The target is a rhodanese domain-containing protein from a Pelagibacteraceae bacterium.

Target sequence: MIKQIKSSEVKKFIESNPETVLLDVRTEDEWNSLGKPDTKNFGIKSYFITISQDSNFLESVKQNINKKNQVLVMCAAGGRSMIAANLLANEGYSVLNISDGFSGNKEDPGWKNSGLPSLINI

Starting nanobody, numbered sequentially along the chain: QVQLVESGGGLVQPGGSLRLSCAASGSISSFSLVGWYRQAPGEQRESVASMINGVSTQYADSVKGRFTISRDNAKNTVALQMNSLKPEDTAVYYCHAIELPRRGYSEYWGQGTQVTVSS

Computed backbone of the complex, before any changes:
Amino acid sequence: MIKQIKSSEVKKFIESNPETVLLDVRTEDEWNSLGKPDTKNFGIKSYFITISQDSNFLESVKQNINKKNQVLVMCAAGGRSMIAANLLANEGYSVLNISDGFSGNKEDPGWKNSGLPSLINI
Amino acid sequence: QVQLVESGGGLVQPGGSLRLSCAASGSISSFSLVGWYRQAPGEQRESVASMINGVSTQYADSVKGRFTISRDNAKNTVALQMNSLKPEDTAVYYCHAIELPRRGYSEYWGQGTQVTVSS
């Protein structure tokens, strides 16, 4: 069972869990056109690794993210990040899914619409 | 474009069983995630059960041990077997799927089927 966290809860979670990193699994087009989460002021690293149907995604995560980290996984609205979170959990990572993602869904506004720090590079 | 069509909803007494089915217009084996969500009046939509890459299953705590997600590749359907139903299971149930092609992704939702558990 992959546990869920809302984007609005991330700052408080990090205060109690300093070994946290953020993993954004969206596409490069989404990062370039819609922006990226900016976690600099939260004191944690962010990683931008597009989820894919092959093993390249998991290999890229293993090359960049330590299994000692608590991983918060995000996509646009929480769906793709569930696939990523499941793959990482099966590999022994500690994961939470950011259920409303960067852009939000029908239930919650998401990282950007919650006013959380974001980078927009065109 | 893939279409998802749910069936099998209805009225059932507490302790009863129902089997929901979701038929897909495309090949269901191409989905990286298939699953069921539900939404009761005045509540948030919640994930009930999911199957990831055809093999890894996940269940909400409230349904674990009572509900079983399964896939039938020959019929091209995803099913939710719901046993020991409770009034709290009353909701509209939605089929959900995600494809991950080489580039991008596609996400599909069914129209929903009503399940009512009432004496």

All structures here are modeled, so every effect on binding is a prediction rather than a measurement.

What does Gln58→Val in the binder's CDR2 do?

The predicted effect is negative, and the starting design remains the template for further edits. Gln58 rests against target Met1, Ile2 and Met82. The shorter valine may not reach them, but the mutant has no reliably modeled pose to confirm this.

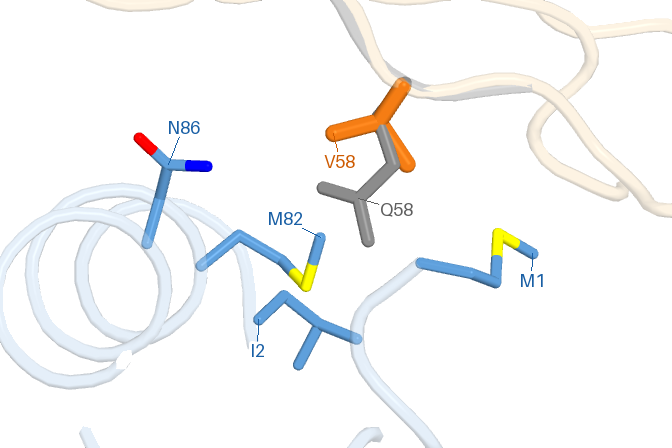
Gln58→Val overlaid on the template's pose near target Met1, Ile2, Met82 and Asn86, with the old side chain gray, the new one orange and target residues blue. The close-ups each come from a single predicted structure, whose polar contacts are dashed; some don't hold up in repeat predictions, and the text doesn't count them.

How does Phe31→Met + Pro101→Leu, spanning CDR1 and CDR3, fare?

This pair has a positive predicted effect and becomes the template. Neither residue at position 31 keeps steady contact with the target. Pro101 only grazes target Gln53, whereas Leu101 hydrogen-bonds to it, backbone to backbone. Binder Leu100 and Arg102 also gain contact with target Ser52, and Arg102 with Asp54. Replacing proline frees a backbone NH and may let the loops pair, though neither edit is tested alone.

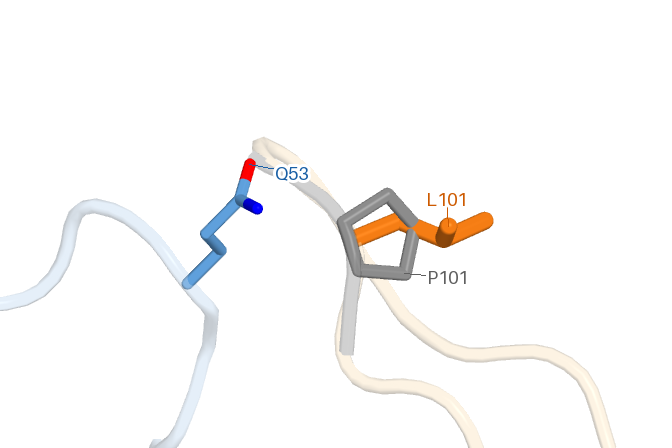
Pro101→Leu beside target Gln53.

What about Tyr105→Lys in CDR3?

The prediction is negative, so tyrosine stays. Tyr105 both lies against target Arg80 and hydrogen-bonds to it. Lysine keeps the contact but loses the bond, and its positive charge probably suits the arginine poorly. Contacts with target Ser52, Lys106 and Glu107 are lost elsewhere.

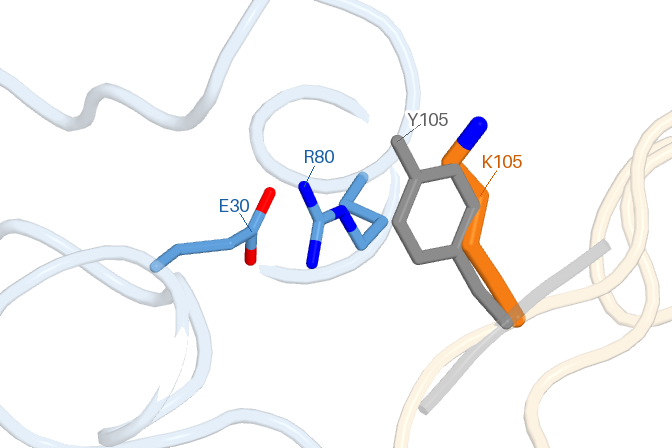
Tyr105→Lys with target Glu30 and Arg80.

What follows from Ile52→Tyr in CDR2?

Its predicted effect is negative, and the template keeps Ile52. Isoleucine sits against Ile83 and Asn86 on a target helix. Tyrosine reaches Met82 as well, but binder Ser56 loses its hydrogen bond to target Asn86, and binder Arg45 leaves target Lys106. The larger ring may disturb the fit.

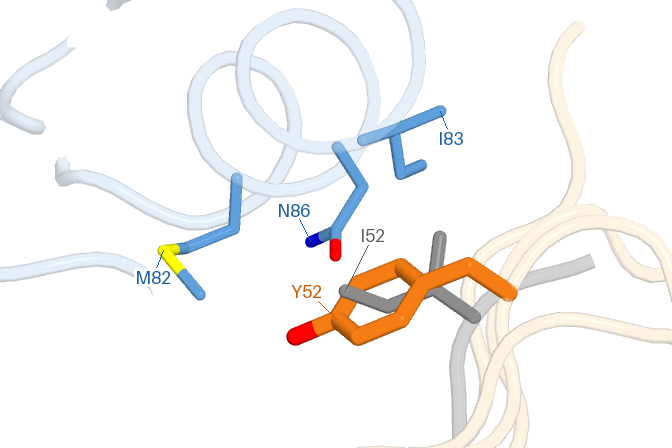
Ile52→Tyr with target Met82, Ile83 and Asn86.

How does the design respond to Leu100→Ile in CDR3?

The predicted effect is positive, making this mutant the template. Both side chains nestle against target Ile51, Ser52 and Ile83, but Ile100 adds a backbone hydrogen bond to Gln53. Binder Arg102 gains contact with target Gln53 and a backbone bond with Asp54. Branching closer to the main chain may favor an extended shape suited to this pairing.

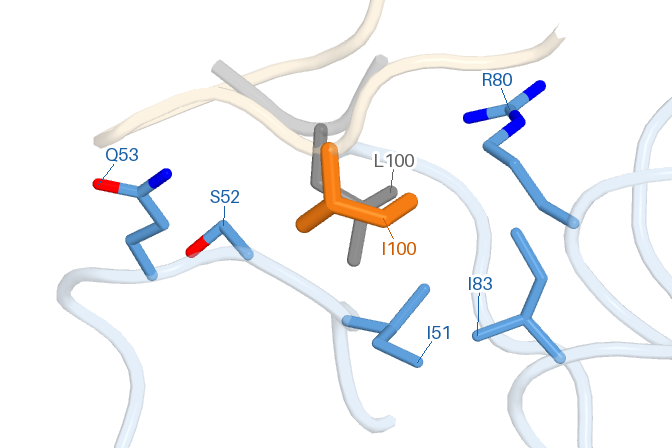
Leu100→Ile among target Ile51, Ser52, Gln53, Arg80 and Ile83.

And Ile98→Leu, in the same loop?

The prediction is roughly neutral, and Ile98 is retained. Leucine still touches target Gly79 but trades Ile83 for Arg80, while binder Leu33 picks up Gly79. These exchanges appear to balance.

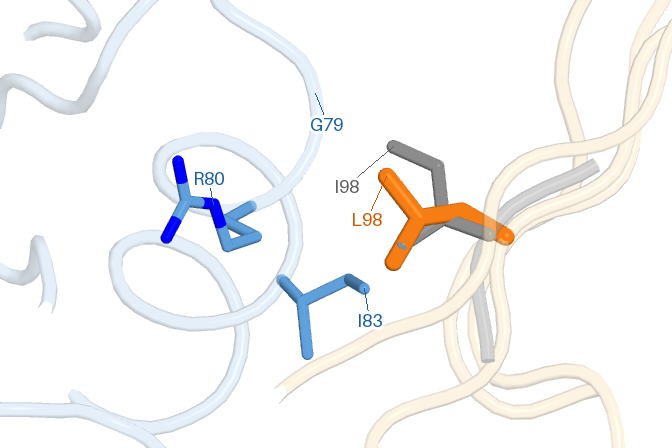
Ile98→Leu with target Gly79, Arg80 and Ile83.

What happens with Ser32→Asp in CDR1?

The predicted effect is about neutral, leaving the template as it is. Both residues lean on target Ile83, and the added charge finds no new partner.

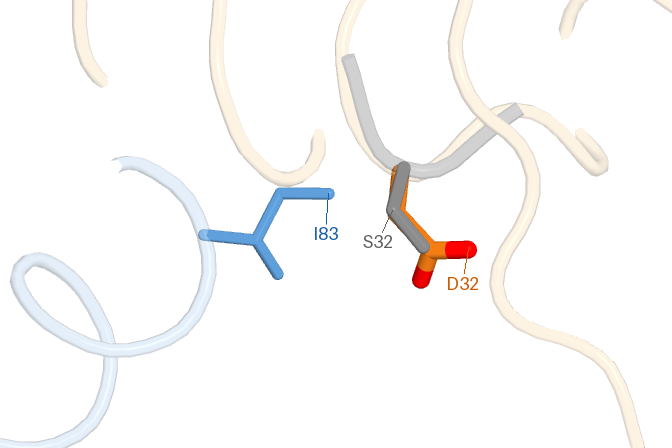
Ser32→Asp beside target Ile83.

What does Gln58→Lys in CDR2 do?

It has a strongly negative predicted effect and is dropped. In the current template, Gln58 touches target Met1 and Ile2 and hydrogen-bonds to the Ile2 backbone. Lysine gives these up for target Gln4. New contacts elsewhere, including a salt bridge from binder Glu43 to target Lys106, do not compensate. Together with the valine mutant, this suggests that glutamine's length and amide suit the site.

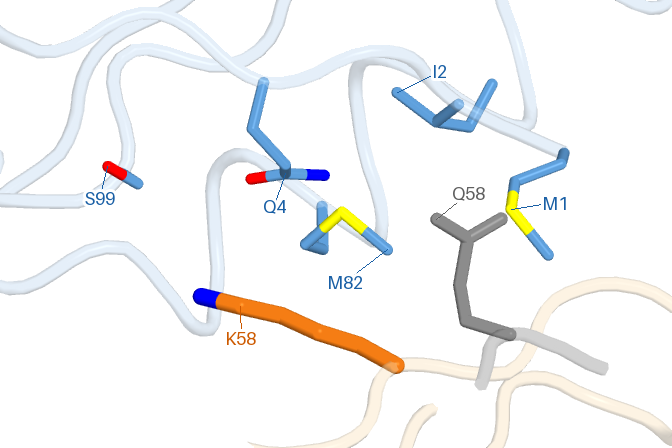
Gln58→Lys with target Met1, Ile2, Gln4, Met82 and Ser99.

How does Ile100→Thr in CDR3 compare with the template?

The prediction is strongly negative, so Ile100 stays. Threonine preserves the contact with target Ser52 and the backbone bond to Gln53 but loses Ile51 and Ile83, while binder Arg102 no longer rests on Gln53. Threonine branches as isoleucine does, so the position seems to need nonpolar bulk too.

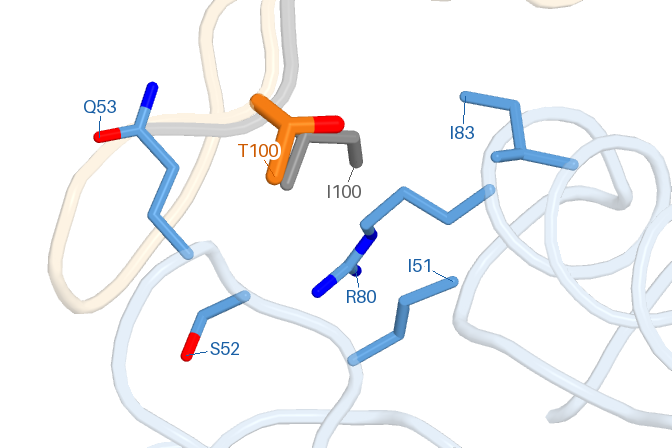
Ile100→Thr among target Ile51, Ser52, Gln53, Arg80 and Ile83.

What comes of Arg102→Gly in CDR3?

A large negative effect is predicted, and arginine is kept. Arg102 makes backbone hydrogen bonds along target Ser52, Gln53 and Asp54 and lies against the latter two. The mutant cannot be placed on the target with confidence. Glycine removes the side chain and may leave the loop too flexible to pair.

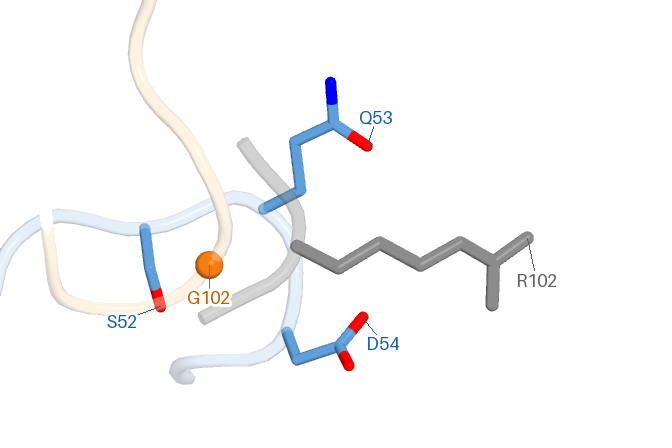
Arg102→Gly overlaid on the template's pose, with target Ser52, Gln53 and Asp54.

What about Leu101→Met + Arg103→Leu, on either side of that residue?

Together their predicted effect is strongly negative, and neither is carried forward. Leu101's backbone bond with target Gln53 gives way to a faint touch of Met101 on Ser52. Leu103 cannot replace Arg103's salt bridge with target Asp54 and finds no lasting contact. Binder Arg102 also stops resting on Gln53. Either edit, or both, could be responsible.

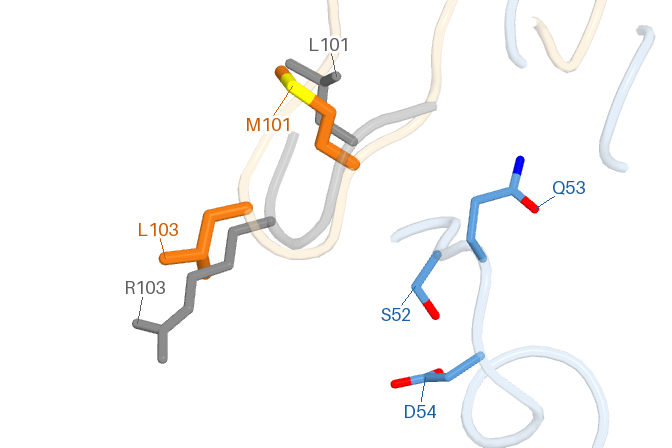
Leu101→Met + Arg103→Leu with target Ser52, Gln53 and Asp54.

How does Ser56→Phe in CDR2 fare?

With a positive predicted effect, this mutant becomes the template. Serine's hydrogen bond to target Asn86 is replaced by a ring lying against Ile2 and Asn86, which plausibly buries more nonpolar surface. In the binder's framework, Arg45 gains a salt bridge with target Glu107, although it also approaches the like-charged Lys106.

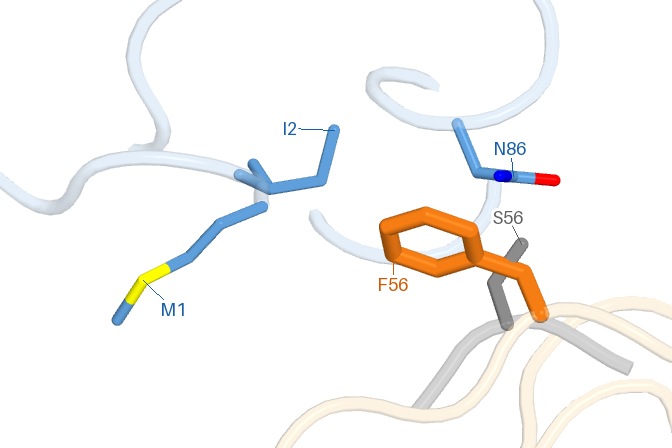
Ser56→Phe with target Met1, Ile2 and Asn86.

What does Phe56→Tyr + Tyr105→Phe, across CDR2 and CDR3, do?

The predicted effect is negative, and the template stands. Tyr56 hydrogen-bonds to the backbone of target Met1 and Ile2 but leaves Asn86. Phe105 stays against target Arg80 without a hydroxyl to bond to it, and binder Arg45 loses its salt bridge with target Glu107. The lost Arg80 bond echoes the Lys105 mutant, but the two edits' contributions cannot be separated.

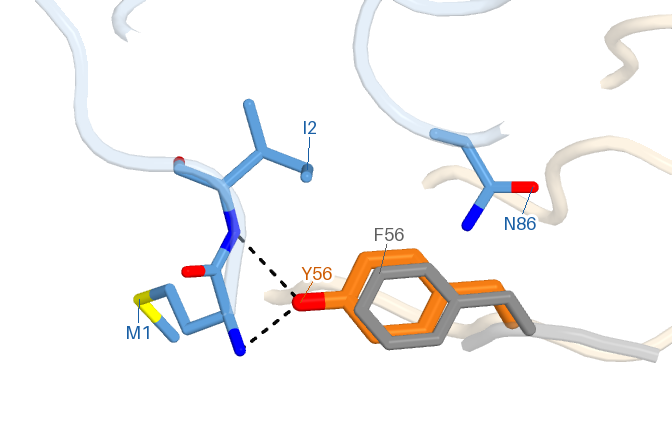
Phe56→Tyr with target Met1, Ile2 and Asn86.

What happens with Leu33→His in CDR1?

The prediction is strongly negative, so Leu33 remains. Leucine makes a nonpolar contact with target Ile83, which a more polar ring may suit poorly. The mutant's pose is too uncertain to show its contacts.

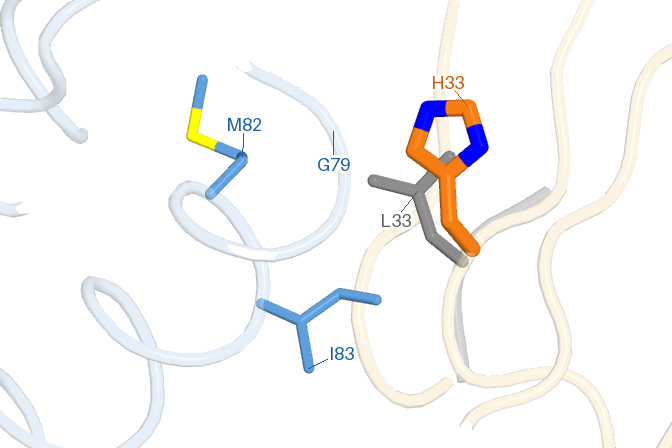
Leu33→His with target Gly79, Met82 and Ile83.

How does Arg102→Gly behave in the template carrying Phe56?

Its predicted effect is again strongly negative, and it is discarded. Here Arg102 has backbone bonds to target Ser52 and Asp54, plus a salt bridge with Asp54. Glycine merely brushes target Ile51 and Ser52, and the binder shifts. Its Ile100 loses the bond to target Gln53 and its Arg45 the bridge to Glu107, suggesting that Arg102 steadies the wider interface.

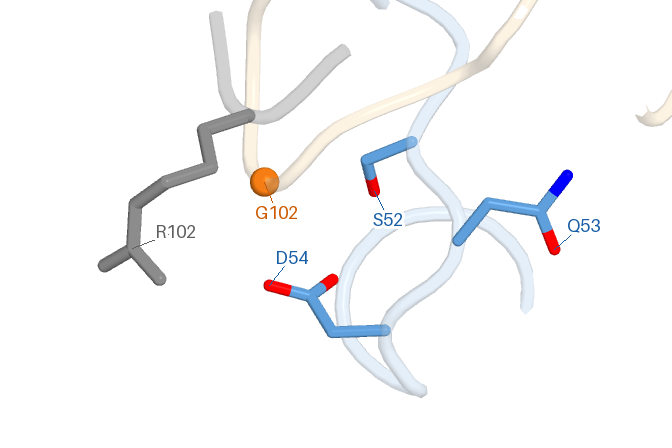
Arg102→Gly with target Ser52, Gln53 and Asp54.

What comes of Ile100→His in CDR3?

A large negative effect is predicted, and isoleucine is retained. Ile100 spans target Ile51, Ser52 and Ile83, whereas the mutant yields no dependable pose. As with threonine, a polar side chain probably fits this largely hydrophobic spot badly.

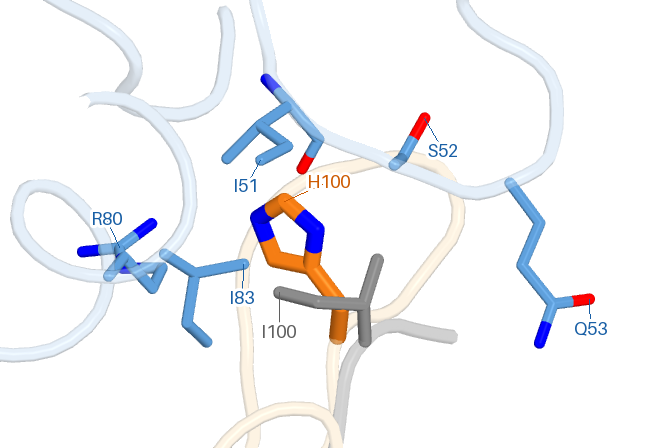
Ile100→His overlaid on the template's pose, with target Ile51, Ser52, Gln53, Arg80 and Ile83.

Which design comes out best overall?

It carries Phe31→Met + Ser56→Phe + Leu100→Ile + Pro101→Leu. The predicted effect relative to the start is strongly positive, and the interface is modeled with confidence.

Final sequence: QVQLVESGGGLVQPGGSLRLSCAASGSISSMSLVGWYRQAPGEQRESVASMINGVFTQYADSVKGRFTISRDNAKNTVALQMNSLKPEDTAVYYCHAIEILRRGYSEYWGQGTQVTVSS

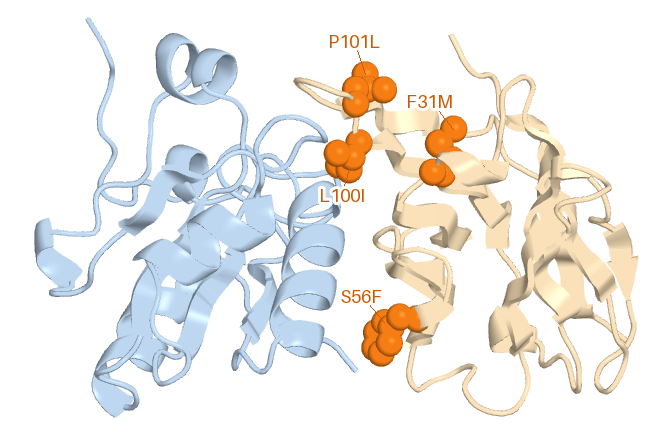
The whole final complex, with the target pale blue, the binder pale orange and side chains that differ from the start as orange spheres.

What does this target want from a binder?

The predictions favor a CDR3 that pairs its backbone with the target loop from Ser52 to Asp54. That works best with isoleucine at 100 reaching target Ile51 and Ile83, and arginine at 102. Leu101 and Arg103 also appear suitable, though both are changed only in paired edits.

Along the target helix, they favor aliphatic binder residues at 33, 52 and 98 around Ile83, and tyrosine at 105 to bond with Arg80. Near the target's N-terminus, they prefer Phe56 and Gln58 on the binder. Aspartate at 32 and leucine at 98 are tolerated.

The predictions argue against threonine or histidine at 100, histidine at 33, glycine at 102, tyrosine at 52, valine or lysine at 58, and lysine at 105.